Designing a minibinder against a bacterial sugar epimerase

A phenylalanine sits in one of the target's loops, an oily aromatic ring flanked in sequence by an arginine and an aspartate. It belongs to dTDP-4-dehydrorhamnose 3,5-epimerase from an Actinomycetes bacterium, and it formed part of the site for a helical minibinder of 66 residues. All structures and outcomes here were computed, and none was measured in an assay.

The target sequence: MAEFEKFGAIADGPTVDSSGTSVKGTIDGVLTRTVISHVDHRGRVFELINIERDPEFWNDPVIASYVFTIRPGTLKGWGVHEHKDDRYNLISGETMTVLYDARFDSPTYKHVQEVSLSPQGIRQLLIPAGVWHLSVNVALEETVLVNFPSQPYNYDAPDRLTMPWYSDSIPVDIEKYFPRQQLRRPSTD

The starting binder: GKLEITEELHERLREVAKEVLKTDDADKYTMAAFEFILWFQKNIDSEGMTDEEFLEAGRQFFKENM

Computed backbone of the complex, before any changes:
Amino acid sequence: MAEFEKFGAIADGPTVDSSGTSVKGTIDGVLTRTVISHVDHRGRVFELINIERDPEFWNDPVIASYVFTIRPGTLKGWGVHEHKDDRYNLISGETMTVLYDARFDSPTYKHVQEVSLSPQGIRQLLIPAGVWHLSVNVALEETVLVNFPSQPYNYDAPDRLTMPWYSDSIPVDIEKYFPRQQLRRPSTD
Amino acid sequence: GKLEITEELHERLREVAKEVLKTDDADKYTMAAFEFILWFQKNIDSEGMTDEEFLEAGRQFFKENM
Repeated sequence: MAEFEKFGAIADGPTVDSSGTSVKGTIDGVLTRTVISHVDHRGRVFELINIERDPEFWNDPVIASYVFTIRPGTLKGWGVHEHKDDRYNLISGETMTVLYDARFDSPTYKHVQEVSLSPQGIRQLLIPAGVWHLSVNVALEETVLVNFPSQPYNYDAPDRLTMPWYSDSIPVDIEKYFPRQQLRRPSTD
Repeated sequence: GKLEITEELHERLREVAKEVLKTDDADKYTMAAFEFILWFQKNIDSEGMTDEEFLEAGRQFFKENM
């Protein structure tokens, strides 16, 4: 047995820490979860799904999954679902994800929540049905997310409504992320 | 069976919202219709309900809450 294997195994500790349990957002039913990467000279490992560790986040079965990406300087949104929750998992990149609660009888009706997703912080986000969502890529590289929706995609009757990012019906100034992004390109040397 | 909210019924509900709210702002009456649908699905047993009964419930919802 090689000595370097014992030494390397001691260096990092657990692959996923206890902070992997979900934290409630300011919008009712929104959950966030920090997922820490285990990193060594070969790369990184991080958990996507652990139902036993956080059964609240994974309360609905995992029956489908898809990847979506957002190019630098762009966004996806606004979108909302009638029936399905989204469970976003950040693979790489970074977003500012903005949420707006359109559920009329919700205790947080019309509330706005901003969630930064990053590899070093909150990596996972549960978005309940009825909560509008928009994600701005605030990284310099393409952002990659995996979604585990609570219901499968229905090709005959897709469960999705959209509105333009500039819609006045959602009282959020999305342009503040575009000006910051533009200012954060200080020079093209 | 339970009422199926088809795309056609969604559109008809948006027209009711437009009429009651007296607005040409499509985002506004689309948002209103969506809010009713979320409320309806959570609070109403739609077994045996007709499209017309659904639309009338929507009309009352918009009048009372919007």

That ring was the target's Phe104, and the binder's third helix rested against it. The second helix made most of the other contacts, while the first reached the target's Glu82. Each trial made one edit to the baseline, meaning the best design up to that point.

The first trial changed leucine 38 to isoleucine, and predicted binding went down. On the second helix, leucine had lain against the target's Glu82, Arg103 and Gly130. Isoleucine kept only Gly130, and the binder's Phe34 lost touch with the target's His81. Branching closer to the backbone probably made it a poorer fit.

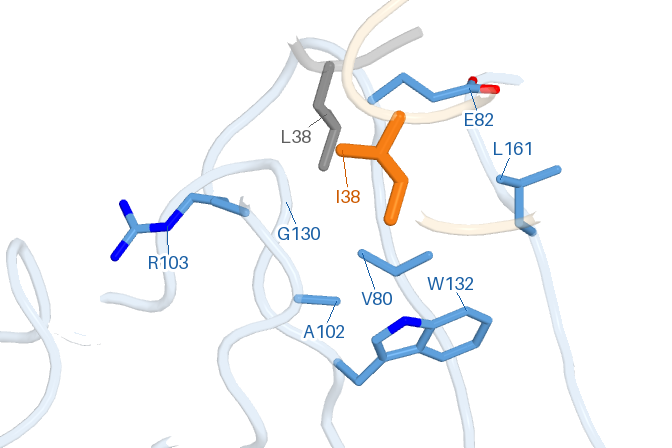
Leucine 38 to isoleucine near the target's Glu82, Arg103 and Gly130, with the old side chain gray, the new one orange and target residues blue. Dashes in these pictures mark polar contacts in a single prediction; a bond that most other predictions lack is treated as absent in the text.

The isoleucine 37 to threonine mutant was predicted to bind more avidly than the baseline. Both residues touched the target's Glu82, but now the binder's Gln41 also leaned on Glu82, and its Phe34 reached the target's Ala102. A smaller, polar side chain may have let the helix settle beside the acid. Thr37 was carried forward.

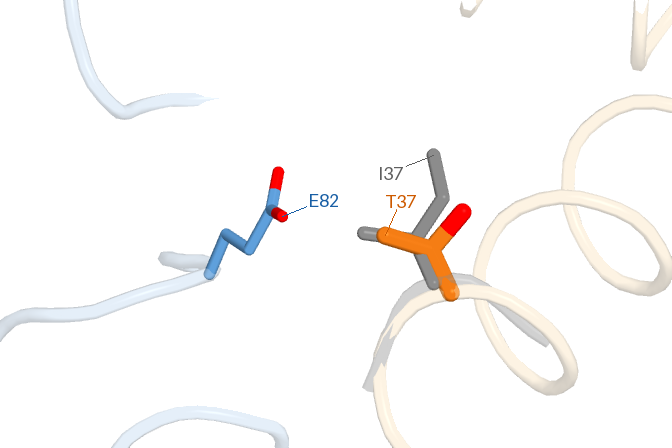
Isoleucine 37 to threonine beside the target's Glu82.

Glutamate 35 to leucine was likely a major setback. From the middle of the second helix, glutamate had rested on the target's Ala102 and Tyr109 and made a hydrogen bond to that tyrosine. Leucine cannot make such a bond, and the variant could not be placed reliably on the target.

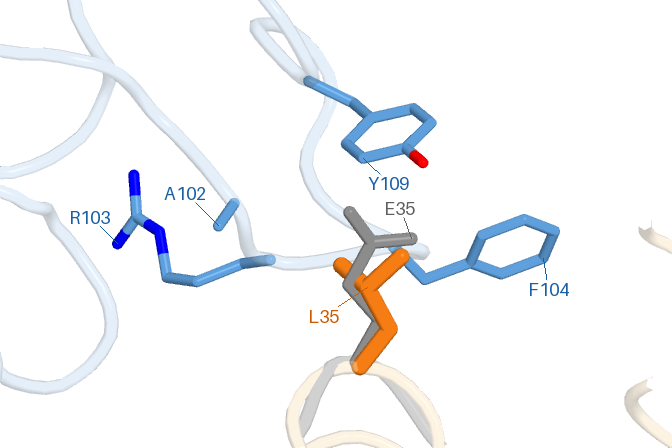
Glutamate 35 to leucine near the target's Ala102 and Tyr109.

The computed outcome of aspartate 27 to lysine was a large loss of binding. Early in the second helix, aspartate had touched the target's Met163 and hydrogen bonded to its Ser167. No dependable binding arrangement emerged with lysine, whose long, positive side chain cannot accept a hydrogen bond as a carboxylate does.

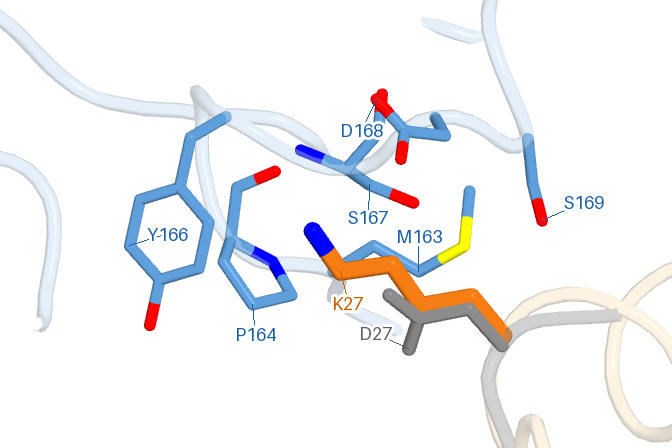
Aspartate 27 to lysine, laid onto the earlier design's pose near the target's Met163 and Ser167.

With asparagine 43 changed to alanine, the binder was modelled as binding less tightly. Asparagine had hydrogen bonded to the target's Asp105, whereas alanine, with no polar group to offer, made no lasting contact. The binder's Lys42 also stopped nestling against Asp105, and its His10 lost a hydrogen bond to the target's Glu82.

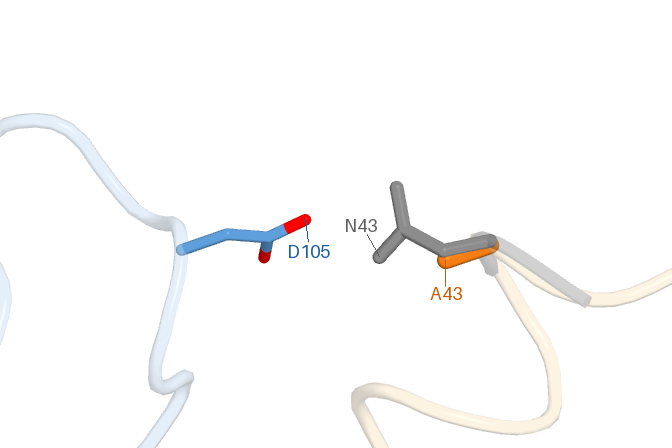
Asparagine 43 to alanine beside the target's Asp105.

Glutamate 35 to aspartate sent predicted binding sharply down. The charge stayed, yet no trustworthy complex replaced the one in which glutamate met the target's Ala102 and Tyr109. Aspartate is one carbon shorter, which suggested that reach mattered as well as chemistry.

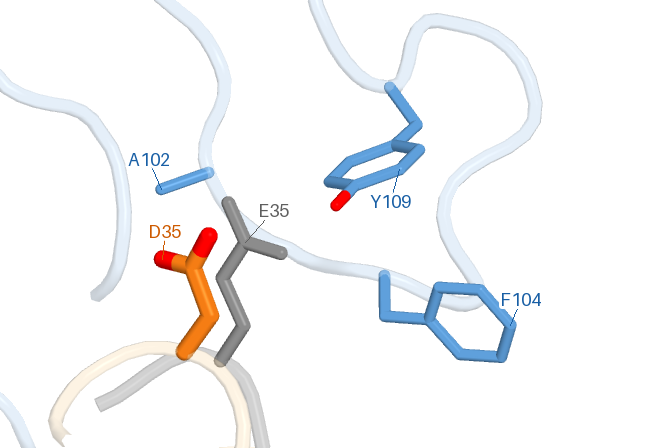
Glutamate 35 to aspartate near the target's Ala102 and Tyr109.

The lysine 28 to histidine mutant was expected to bind much as the baseline did. This second-helix position hydrogen bonded to the target's Ser169 through the backbone, which histidine could do equally well. The baseline kept its lysine.

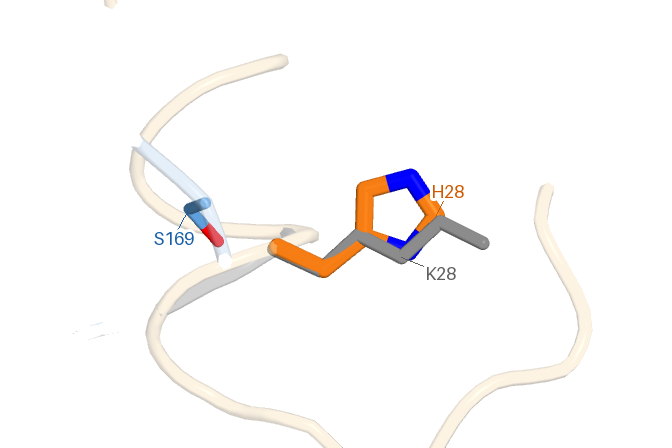
Lysine 28 to histidine beside the target's Ser169.

Glutamate 35 to alanine was likely a severe setback. Alanine only grazed the target's Ala102 and Phe104, and the bond to Tyr109 vanished. The binder's Met31 picked up the target's Ser169, but His10 and Phe34 let go of the target's Glu82 and Ala102, respectively. Taken with leucine and aspartate, this pointed to a need for both glutamate's length and its polar tip.

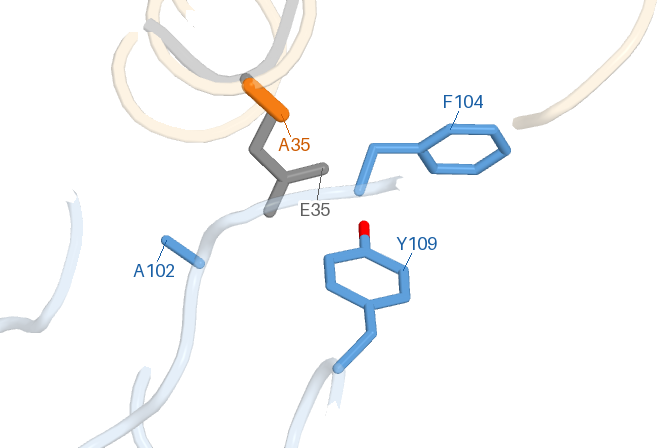
Glutamate 35 to alanine near the target's Ala102, Phe104 and Tyr109.

The predicted result of phenylalanine 61 to glutamine was a steep loss of binding. Glutamine still touched the target's Phe104 from the third helix, but the binder's Asn65 came off that ring and its Lys42 sat less snugly on the target's Asp105. A flexible amide was presumably a poor substitute for one aromatic ring meeting another.

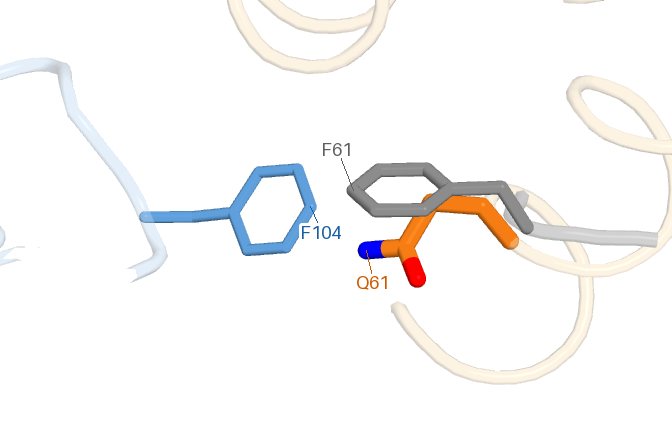
Phenylalanine 61 to glutamine against the target's Phe104.

The glutamine 41 to serine variant was modelled as binding about as tightly as the baseline. Serine gave up glutamine's broader contact with the target's Glu82 but preserved the hydrogen bond, perhaps the part that mattered. The binder's His10 lost its own bond to Glu82 at no evident cost. Gln41 stayed.

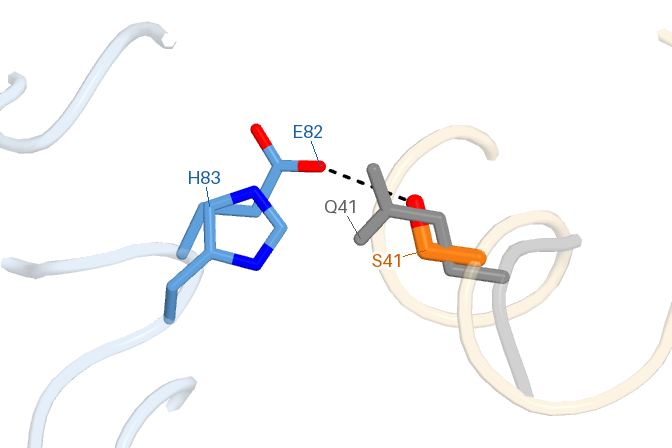
Glutamine 41 to serine near the target's Glu82 and His83.

Lysine 28 to leucine lowered predicted binding. The backbone bond to the target's Ser169 survived, while the distant bond from the binder's His10 to the target's Glu82 did not. Since histidine had been tolerated, this position may prefer a polar side chain, but the contacts did not really explain the drop.

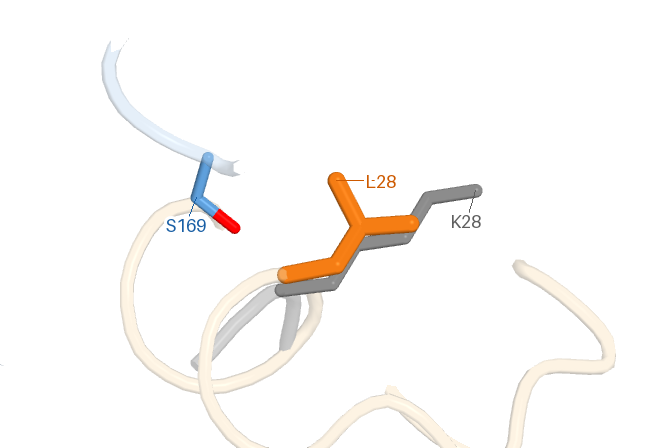
Lysine 28 to leucine beside the target's Ser169.

The lysine 42 to arginine mutant was expected to bind more avidly than the baseline. Arginine kept the salt bridge from the end of the second helix to the target's Asp105, though without lysine's close packing. Elsewhere, the binder's Thr30 met the target's Met163, and its His10 lost the bond to Glu82. Arginine's broad charged group may have allowed a better seating of the helix. Arg42 joined Thr37 in the baseline.

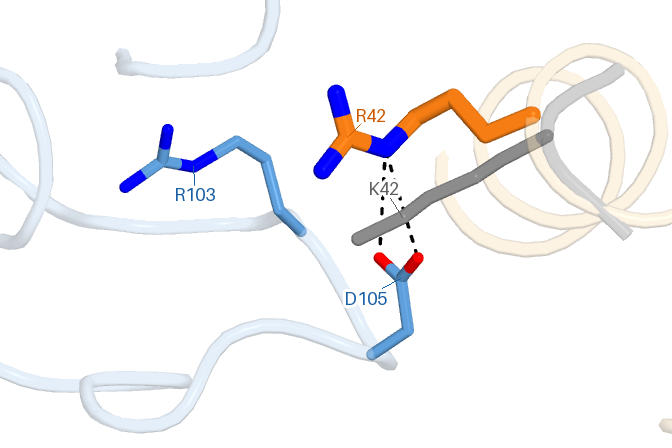
Lysine 42 to arginine near the target's Arg103 and Asp105.

Aspartate 27 to asparagine was likely a large step backward. Despite its similar shape, asparagine lost the hydrogen bond to the target's Ser167, keeping only the contact with Met163. The binder's Thr30 and Met31 slipped off Met163, Met31 gained the target's Ser169, and Phe34 left the target's Ala102. As with lysine, removing the carboxylate seemed to unsettle this end of the interface.

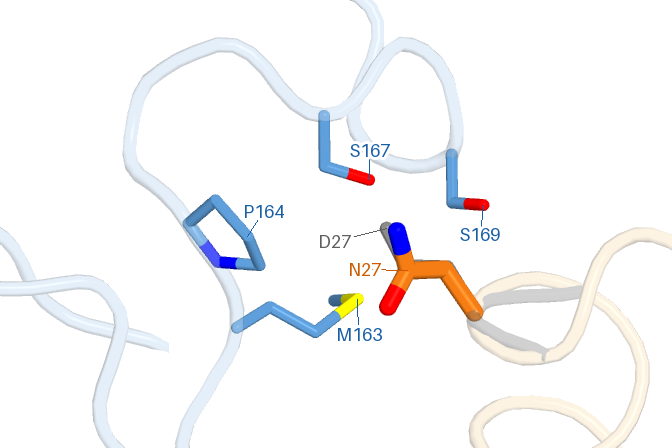
Aspartate 27 to asparagine near the target's Met163, Ser167 and Ser169.

The computed outcome of histidine 10 to arginine was a gain in binding. By now histidine, on the first helix, only brushed the target's Glu82. Arginine formed a salt bridge with it, probably because it is longer and reliably positive. Arg10 was carried forward.

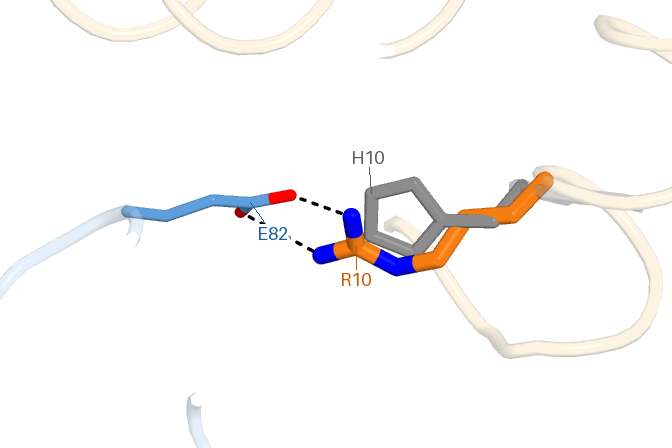
Histidine 10 to arginine beside the target's Glu82.

The asparagine 65 to isoleucine variant was predicted to bind less tightly. Both side chains touched the target's Phe104 from the end of the third helix, but the binder's Thr30 lost the target's Met163 and its Phe34 lost Ala102. The branched side chain may have nudged the whole binder, offsetting any benefit of a greasier contact.

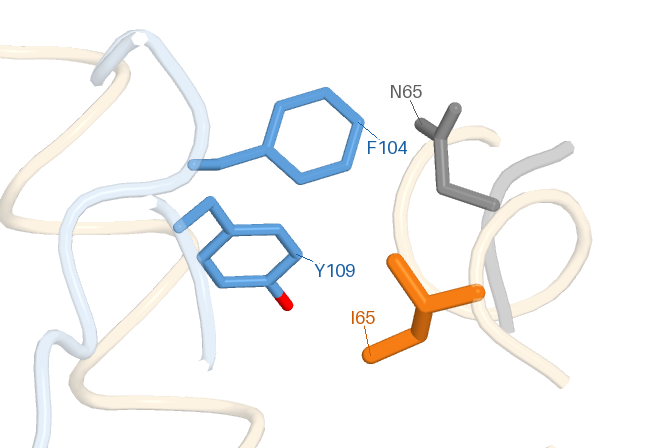
Asparagine 65 to isoleucine near the target's Phe104 and Tyr109.

Arginine 42 to phenylalanine brought predicted binding down. In this baseline, arginine made only glancing contact with the target's Arg103 and Asp105. Phenylalanine found no stable partner, although the binder's Gln41 gained a hydrogen bond to the target's His83. A positive charge near Asp105 may have helped even without a firm salt bridge.

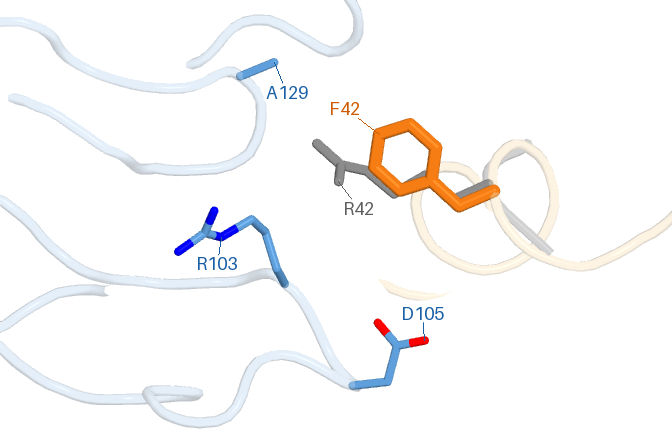
Arginine 42 to phenylalanine near the target's Arg103 and Asp105.

The phenylalanine 61 to leucine mutant was expected to bind less avidly than the baseline. Leucine still met the target's Phe104, but the binder's Phe34 lost the target's Ala102 and its Gln41 lost the bond to Glu82. The penalty was milder than glutamine's against an earlier baseline, suggesting that a hydrophobic side chain helped and a full ring helped more.

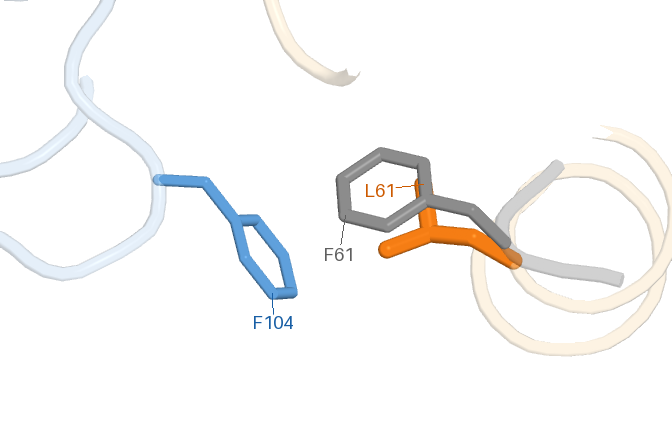
Phenylalanine 61 to leucine against the target's Phe104.

The best design overall combined Thr37, Arg42 and Arg10. It had a confidently modelled interface and was predicted to bind far better than the starting binder.

The final binder: GKLEITEELRERLREVAKEVLKTDDADKYTMAAFEFTLWFQRNIDSEGMTDEEFLEAGRQFFKENM

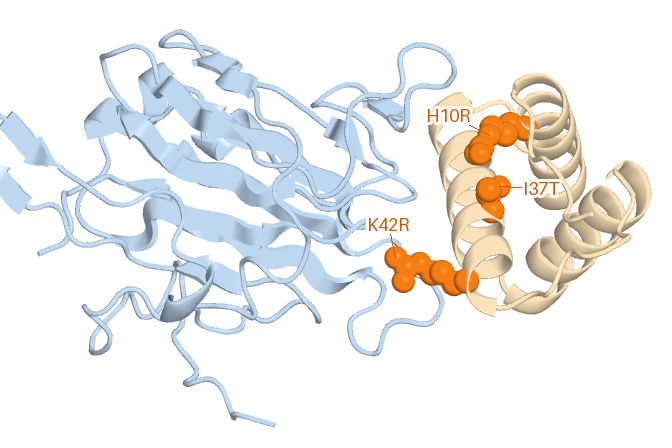
The whole final complex, with the target pale blue, the binder pale orange and side chains that differ from the start as orange spheres.

For this target, the predictions favor two precisely placed acids on the binder: Glu35 reaching the target's Tyr109, and Asp27 meeting its Ser167. They also favor an aromatic residue at binder position 61 against the target's Phe104, with asparagine at 65 and leucine at 38. The binder's Met31 and Phe34 covered a largely hydrophobic patch including the target's Val80, Trp132, Leu161 and Met163, though neither was edited.

Around the target's acids, the predictions favor polar and positive partners: Arg10, Thr37 and a hydrogen-bonding residue at 41 near Glu82, and Arg42 and Asn43 near Asp105. They argue against shortening Glu35, removing the charge from either binder acid, replacing the ring at 61, or putting hydrophobic side chains at 28, 42, 43 or 65.